The starting design was a 126-residue nanobody modelled against a DUF1651 domain-containing protein from a strain of Synechococcus. Every structure described here, like every gain, loss or neutral effect, was computed rather than measured.

Target sequence: MQDRSDRAADASLHPHGGEGWLVNGEQELIVQFRPLGAAPQTQWVELRTFRWVRPHPPVPQSQRRMLRSSAIDAWQHMLKVGWRRCAAPVR

Starting nanobody: EVQLLESGGGLVQAGDSLRLSCAASGRTYSILAMGWFRQAPGKEREFVAAINLYRDSTYYADSVKGRFTISRDNAKNTVYLQMNSLKPEDTAIYYCAADLIAFDLSDFTPSNVQYWGQGTQVTVSS

A model of the two together, with the target as the first chain:
Amino acid sequence: MQDRSDRAADASLHPHGGEGWLVNGEQELIVQFRPLGAAPQTQWVELRTFRWVRPHPPVPQSQRRMLRSSAIDAWQHMLKVGWRRCAAPVR
Amino acid sequence: EVQLLESGGGLVQAGDSLRLSCAASGRTYSILAMGWFRQAPGKEREFVAAINLYRDSTYYADSVKGRFTISRDNAKNTVYLQMNSLKPEDTAIYYCAADLIAFDLSDFTPSNVQYWGQGTQVTVSS
Repeated sequence: MQDRSDRAADASLHPHGGEGWLVNGEQELIVQFRPLGAAPQTQWVELRTFRWVRPHPPVPQSQRRMLRSSAIDAWQHMLKVGWRRCAAPVR
Repeated sequence: EVQLLESGGGLVQAGDSLRLSCAASGRTYSILAMGWFRQAPGKEREFVAAINLYRDSTYYADSVKGRFTISRDNAKNTVYLQMNSLKPEDTAIYYCAADLIAFDLSDFTPSNVQYWGQGTQVTVSS
């Protein structure tokens, strides 16, 4: 885990998840979790799903919105089932 | 990659029951939700039922509530649709689908799912 500093910085900024990028290389997918609101109890998170076959840039597939609590739940569970944190892909 | 294989379709009389199965294979540990859509000739695919594989929450289209039940067997990565009190209006090709991204079943839509089965025909005669 030689990239712990990047992951530790991401975790300290968003300790429960729900913001940032998750990648699943085996499924060729990358997802951006992007908060949309200011108020925590009404905050929506947009999930932008891309197909990503390196070395090509990600290609948009779909978008969906959910409450922040649901997005945190999804994020945490996705990490348990083959997704990993990653930096934003270079355009 | 994930493959979904439906089974259990057939021809039945109105009022009968059928049980559909959807077996997931391949790299299935990433699947968060599975469910069913159906498509009658000349119509768009419509949502039928979905289940979150980790919370056991379920969600049903209004047209099937009380008649259809979705369930799962995680040991086989199999999802079932028990269809009771079938009506001619239930005639359609039934498609299994899988969503790898999110737990909110209101987002289980054709544009959001990542994998589809080939479909199984259900025909309900009067």

Residues are numbered sequentially along each chain, not by an antibody scheme, and belong to the binder unless assigned to the target. CDR3 formed the core of the interface. I101 sat among the target's V31, T49, R64, M78 and W83, F103 lay on a target helix at D73, A74 and H77, and D99, D107 and N112 gathered around target R64. CDR2 met the same helix through Y54 and R55, while CDR1 hydrogen-bonded to the target's N24, E26, Q27 and V81. This design served as the first lead.

The first variant combined Y to F at position 54 with L to K at position 100, and was predicted to be far worse than the starting design. Y54 had rested on target H77 and L100 on target Q27, but the variant could not be placed reliably. A charge at position 100 may have been hard to accommodate, although the lost tyrosine hydroxyl could also have mattered.

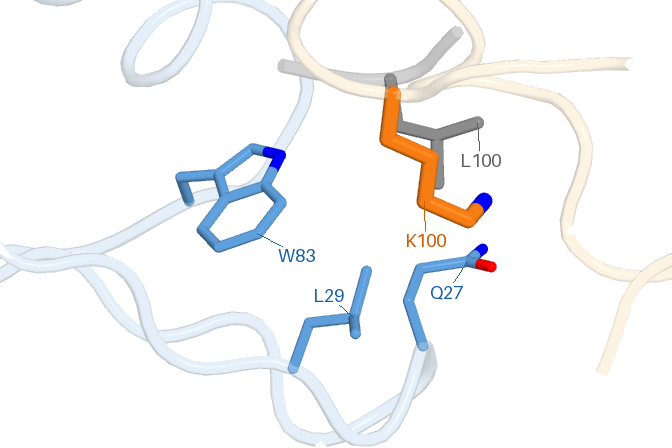
L to K at position 100, with the old side chain in gray, the new one in orange, and target Q27, L29 and W83 in blue. In every panel, a dashed line is a polar contact in that particular model; some don't hold up in repeat predictions, and the text doesn't count them.

By the model's reckoning, D to G at position 56 with Q to N at position 114 gave a much weaker binder than the current lead. D56 had no stable partner, whereas Q114 lay against target L29. No dependable complex emerged, so a shortened reach at 114 and a loosened CDR2 both remained possible causes.

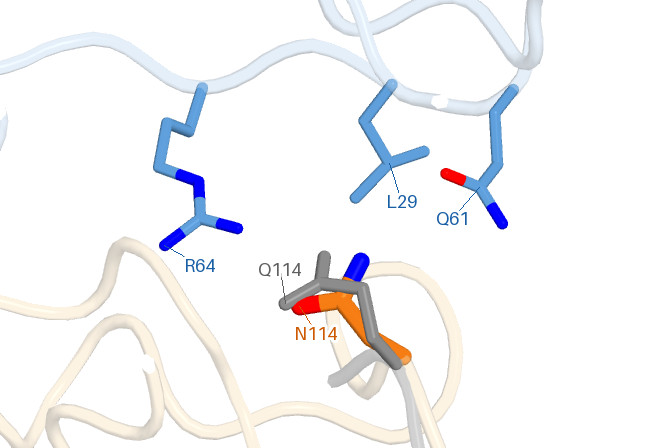
Q to N at position 114, beside target L29, Q61 and R64.

The mutation of I to R at position 101 severely compromised predicted affinity. Isoleucine had occupied a largely hydrophobic pocket bordered by target R64, and with arginine the binding mode became uncertain. A long, positive side chain probably suited neither the pocket nor the like charge at its rim.

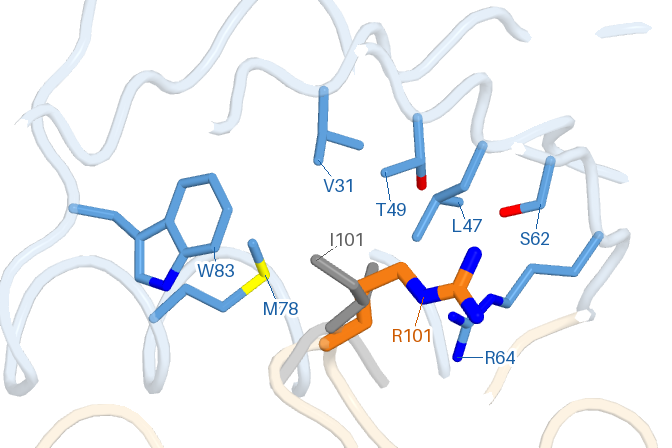
I to R at position 101, overlaid on the earlier design's pose among target V31, T49, R64, M78 and W83.

Set against the current lead, R to K at position 55 with I to F at position 101 was computed to be worse. Lysine did not maintain the salt bridge from R55 to target D73. Phenylalanine stayed in the pocket, exchanging target T49 for L47, while S30 lost its bond to target V81 and L100 left target Q27. The ring may have displaced its neighbours, but the two mutations were not tested separately.

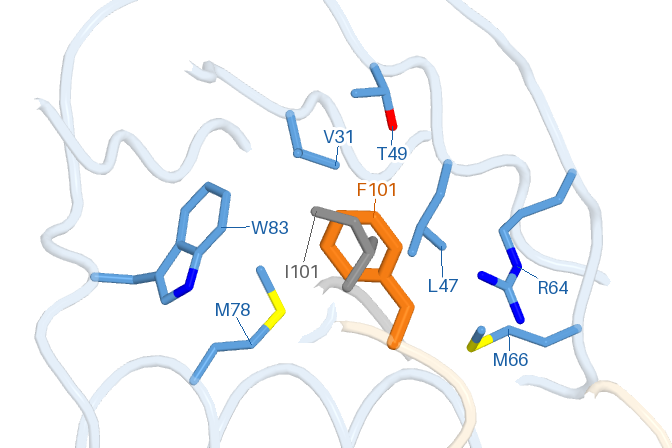
I to F at position 101, among target V31, L47, T49, R64, M78 and W83.

The variant carrying D to G at position 56 and P to A at position 110 was modelled as about as good a binder as the current lead, and was not kept. Neither position engaged the target consistently, before or after, though L100 gained contact with target W83. The tolerance of G56 here suggested that N114 had been the greater liability in the earlier pairing.

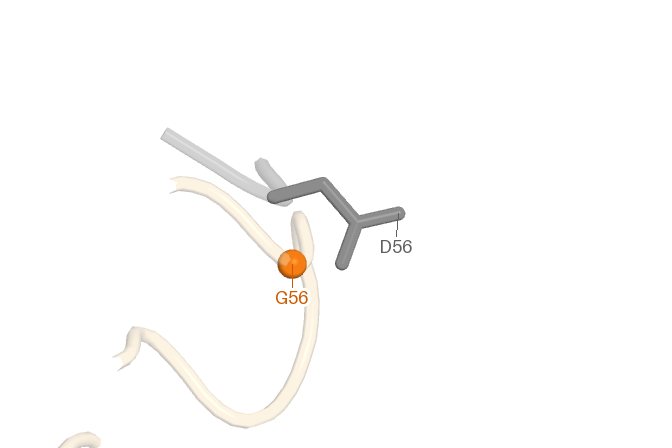
D to G at position 56, with no target residue near enough to be drawn.

The mutation of F to W at position 103 boosted predicted affinity, and this variant became the current lead. Tryptophan kept the contacts with target D73, A74 and H77 and extended to target M66 and S70. Elsewhere, L100 gained target W83 and I101 lost target M78. The larger indole ring probably helped by covering more of the helix and the adjoining strand.

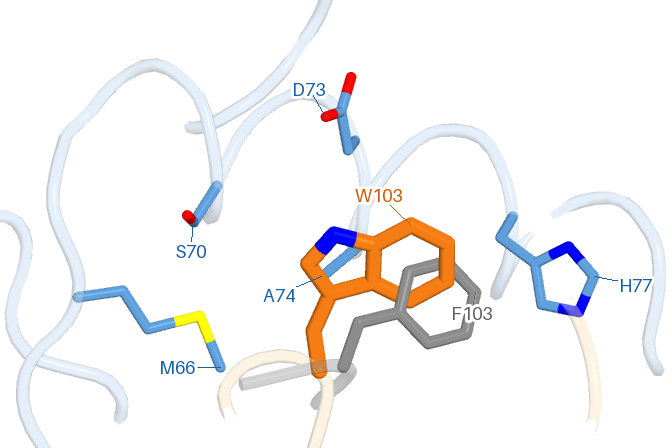
F to W at position 103, against target M66, S70, D73, A74 and H77.

Relative to this lead, D to N at position 107 was predicted to be roughly equivalent, and was not adopted. Asparagine still lay against target R64 and added a hydrogen bond to the backbone of target R65, while I101 regained target M78. These gains may have been offset by the removal of a negative charge beside an arginine.

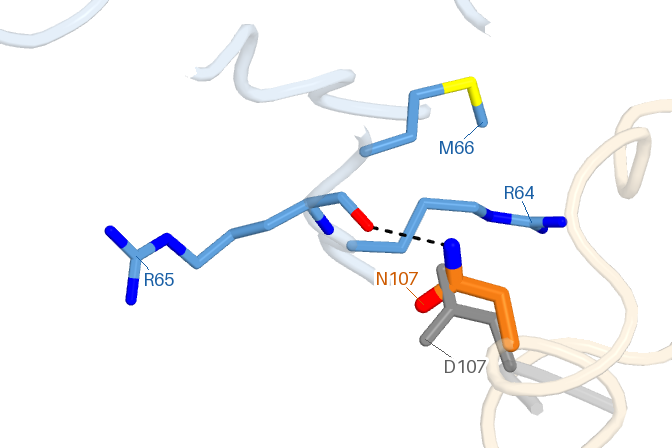
D to N at position 107, near target R64, R65 and M66.

In the model's estimate, Q to M at position 114 made a weaker binder than the current lead. Glutamine had rested on target L29, whereas methionine only grazed the target's L29, T49 and R64. I101 also parted from target T49, and D107 from target R64, suggesting that glutamine helped to seat the wider loop.

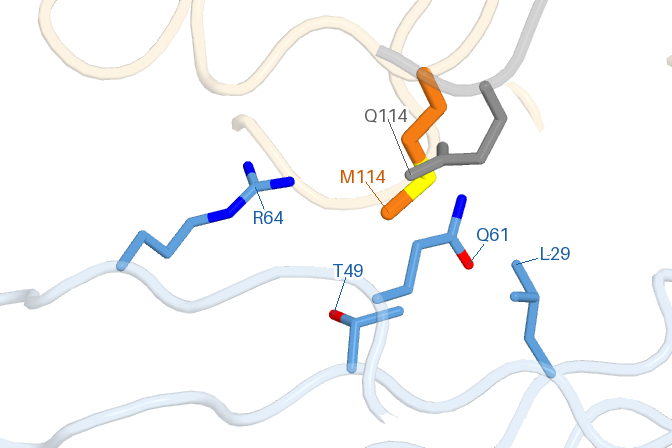
Q to M at position 114, near target L29, T49, Q61 and R64.

Together, S to G at position 30 and L to I at position 100 sharply reduced predicted affinity. S30 had hydrogen-bonded to target N24 and the backbone of target V81, and L100 had touched target Q27 and W83. The variant had no trustworthy placement. Glycine lacks the hydroxyl and isoleucine branches closer to the backbone, so either could have disturbed this patch.

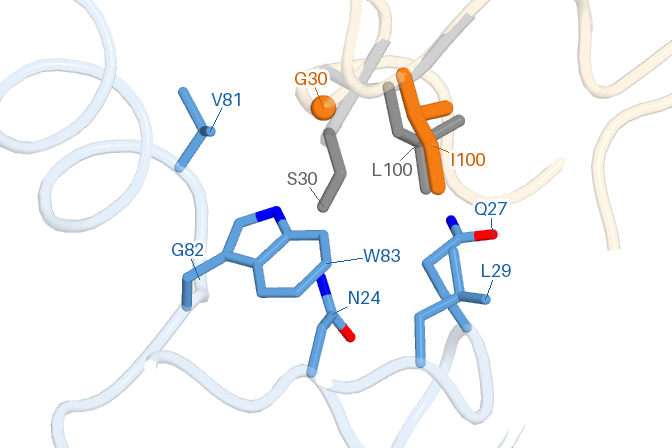
S to G at position 30 and L to I at position 100, with target N24, Q27, V81 and W83.

The pairing of Y to R at position 29 with S to W at position 106 was computed to be better than the current lead, and replaced it. Arginine lay on target V81 as tyrosine had, and position 106 still had no regular partner, but D107 gained a salt bridge to target R64. The contacts at the mutated sites did not explain the gain, and neither mutation could be credited alone.

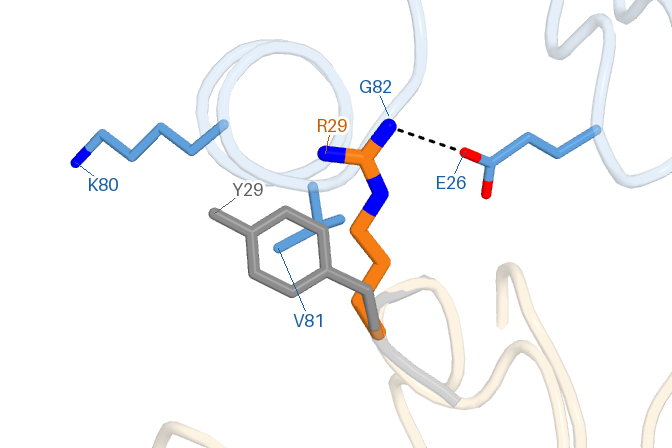
Y to R at position 29, near target E26, K80, V81 and G82.

According to the model, reverting R to Y at position 29 while changing L to F at position 32 produced a far weaker binder. Tyrosine kept target V81 and hydrogen-bonded to target E26, and phenylalanine added target A74 and M78 to leucine's contact with target H77. S30, however, traded its bonds to target N24 and V81 for one to target Q27. The extra packing may have come at the price of shifting CDR1.

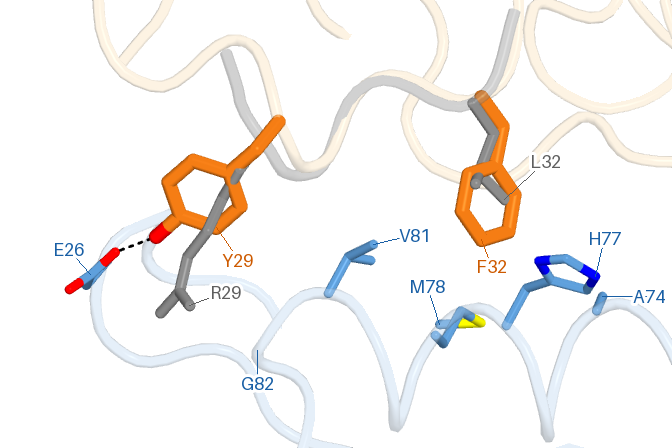
R to Y at position 29 and L to F at position 32, with target E26, A74, H77, M78 and V81.

The mutations of R to G at position 29 and N to F at position 112 greatly compromised computed affinity. Glycine retained little of the contact with target V81. Phenylalanine preserved the interactions of N112 with target R64 and added target Q63, but D107 lost both its packing and its salt bridge with that arginine. Either loss could have contributed.

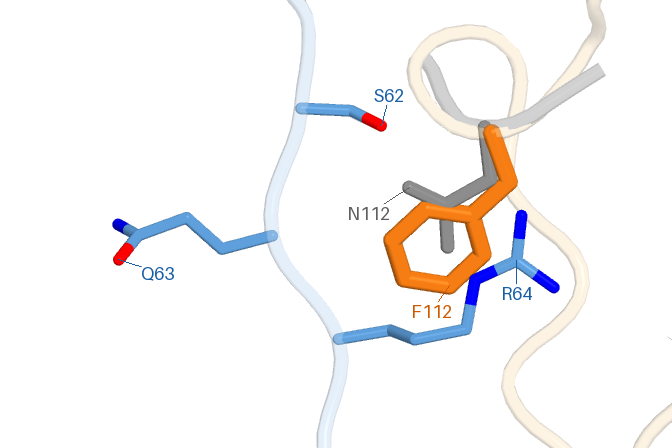
N to F at position 112, alongside target S62, Q63 and R64.

Compared with the current lead, I to W at position 101 with D to N at position 104 was predicted to be far worse. I101 had contacted target V31, T49 and R64, and D104 had hydrogen-bonded to target S70. The variant found no convincing fit. Tryptophan was plausibly too large for the pocket, though the lost charge at 104 could not be excluded.

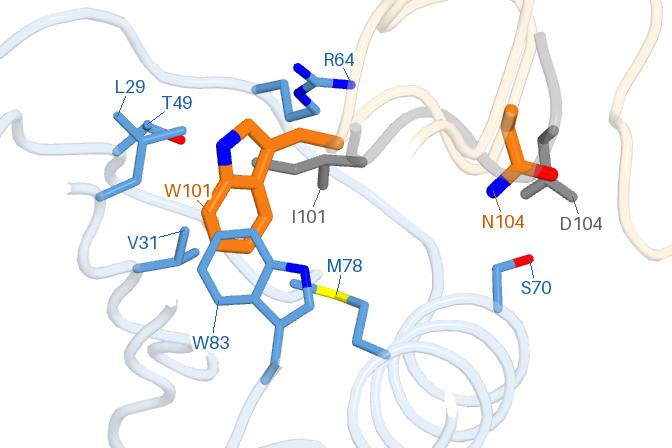
I to W at position 101 and D to N at position 104, overlaid on the earlier design's pose with target V31, T49, R64, S70 and W83.

By the model's reckoning, the variant with D to S at position 99 bound more weakly than the current lead. Serine, short and neutral, offered nothing in place of the salt bridge to target R64. N112 also lost hold of that arginine, although I101 gained a backbone hydrogen bond to it. D99 therefore appeared to supply a useful charge and perhaps to orient target R64 for its other partners.

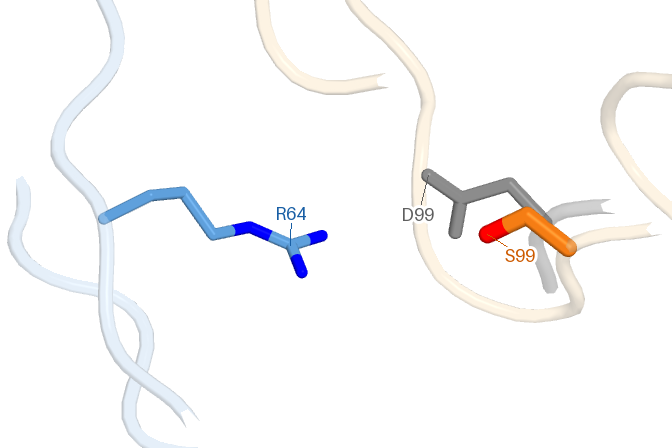
D to S at position 99, with target R64.

Combining Y to I at position 54 with I to T at position 101 raised predicted affinity, and both mutations passed into the current lead. I54 kept the contact with target H77, while T101 replaced isoleucine's packing with a hydrogen bond to target R64. Around them, S30 gained target Q27, L32 gained target M78, and a backbone hydrogen bond to target R64 moved from N112 to D107. A small polar residue may have suited the pocket's charged rim, but its share of the gain was not isolated.

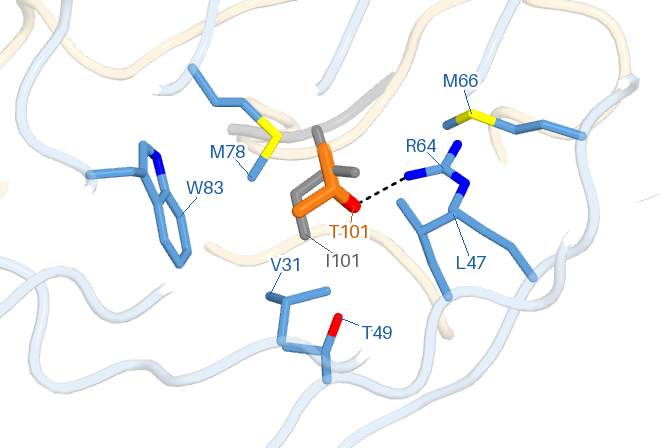
I to T at position 101, among target V31, T49, R64, M78 and W83.

Against this lead, F to R at position 108 was computed to be far worse. Phenylalanine had only brushed target R64, and arginine made no lasting contact, yet D107 lost its salt bridge and backbone hydrogen bond to target R64. The ring may have supported the shape of CDR3, or the new positive charge may have drawn D107 away.

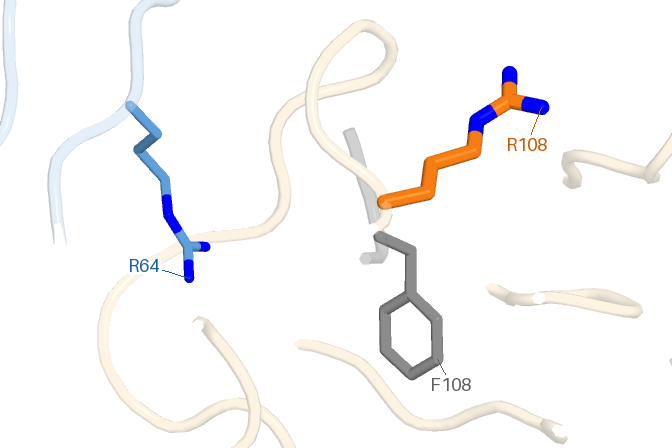
F to R at position 108, with target R64.

The variant with S to V at position 30 was expected to bind about as well as the current lead, and was set aside. Valine kept the contact with target Q27 but lost the hydrogen bonds to target N24 and V81. The salt bridge to target E26, by then held by R29, passed to R27. Serine's bonds thus seemed dispensable when other contacts compensated.

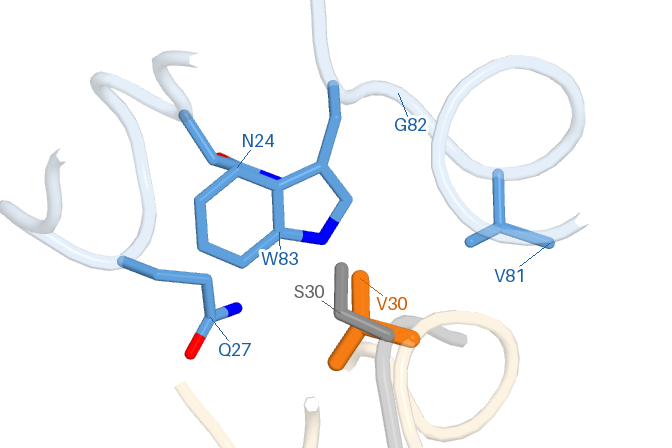
S to V at position 30, near target N24, Q27, V81 and W83.

The best design overall carried five mutations: Y to R at position 29, Y to I at position 54, I to T at position 101, F to W at position 103 and S to W at position 106. It was predicted to bind far better than the starting design. In its confidently modelled interface, R29 paired with target E26 and W106 rested on target W44, contacts that had not been evident when those residues were introduced.

Final nanobody: EVQLLESGGGLVQAGDSLRLSCAASGRTRSILAMGWFRQAPGKEREFVAAINLIRDSTYYADSVKGRFTISRDNAKNTVYLQMNSLKPEDTAIYYCAADLTAWDLWDFTPSNVQYWGQGTQVTVSS

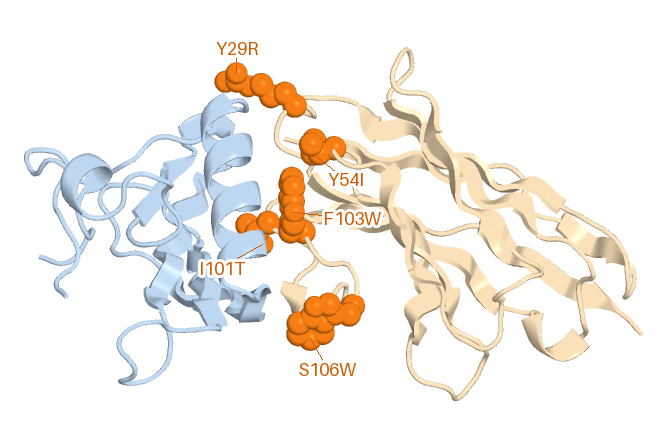
The final complex, with the target in pale blue, the binder in pale orange and the side chains that differ from the start as orange spheres.

Taken together, the predictions favored a binder that surrounded target R64 with acidic and polar partners: aspartate at 99, aspartate or asparagine at 107, and T101 and N112 alongside. They favored a broad aromatic ring on the target helix, tryptophan at 103 being the only gain traced to a single mutation. Position 101 accepted compact isoleucine or threonine, whereas every variant with arginine, phenylalanine or tryptophan there fared worse. In CDR1, the preferred arrangement placed arginine at 29 near target E26 and V81, serine or valine at 30, and leucine at 32. The predictions also argued for keeping L100, F108 and Q114 despite their modest contacts, and against adding positive charge near target R64 or bulk that displaced existing polar interactions.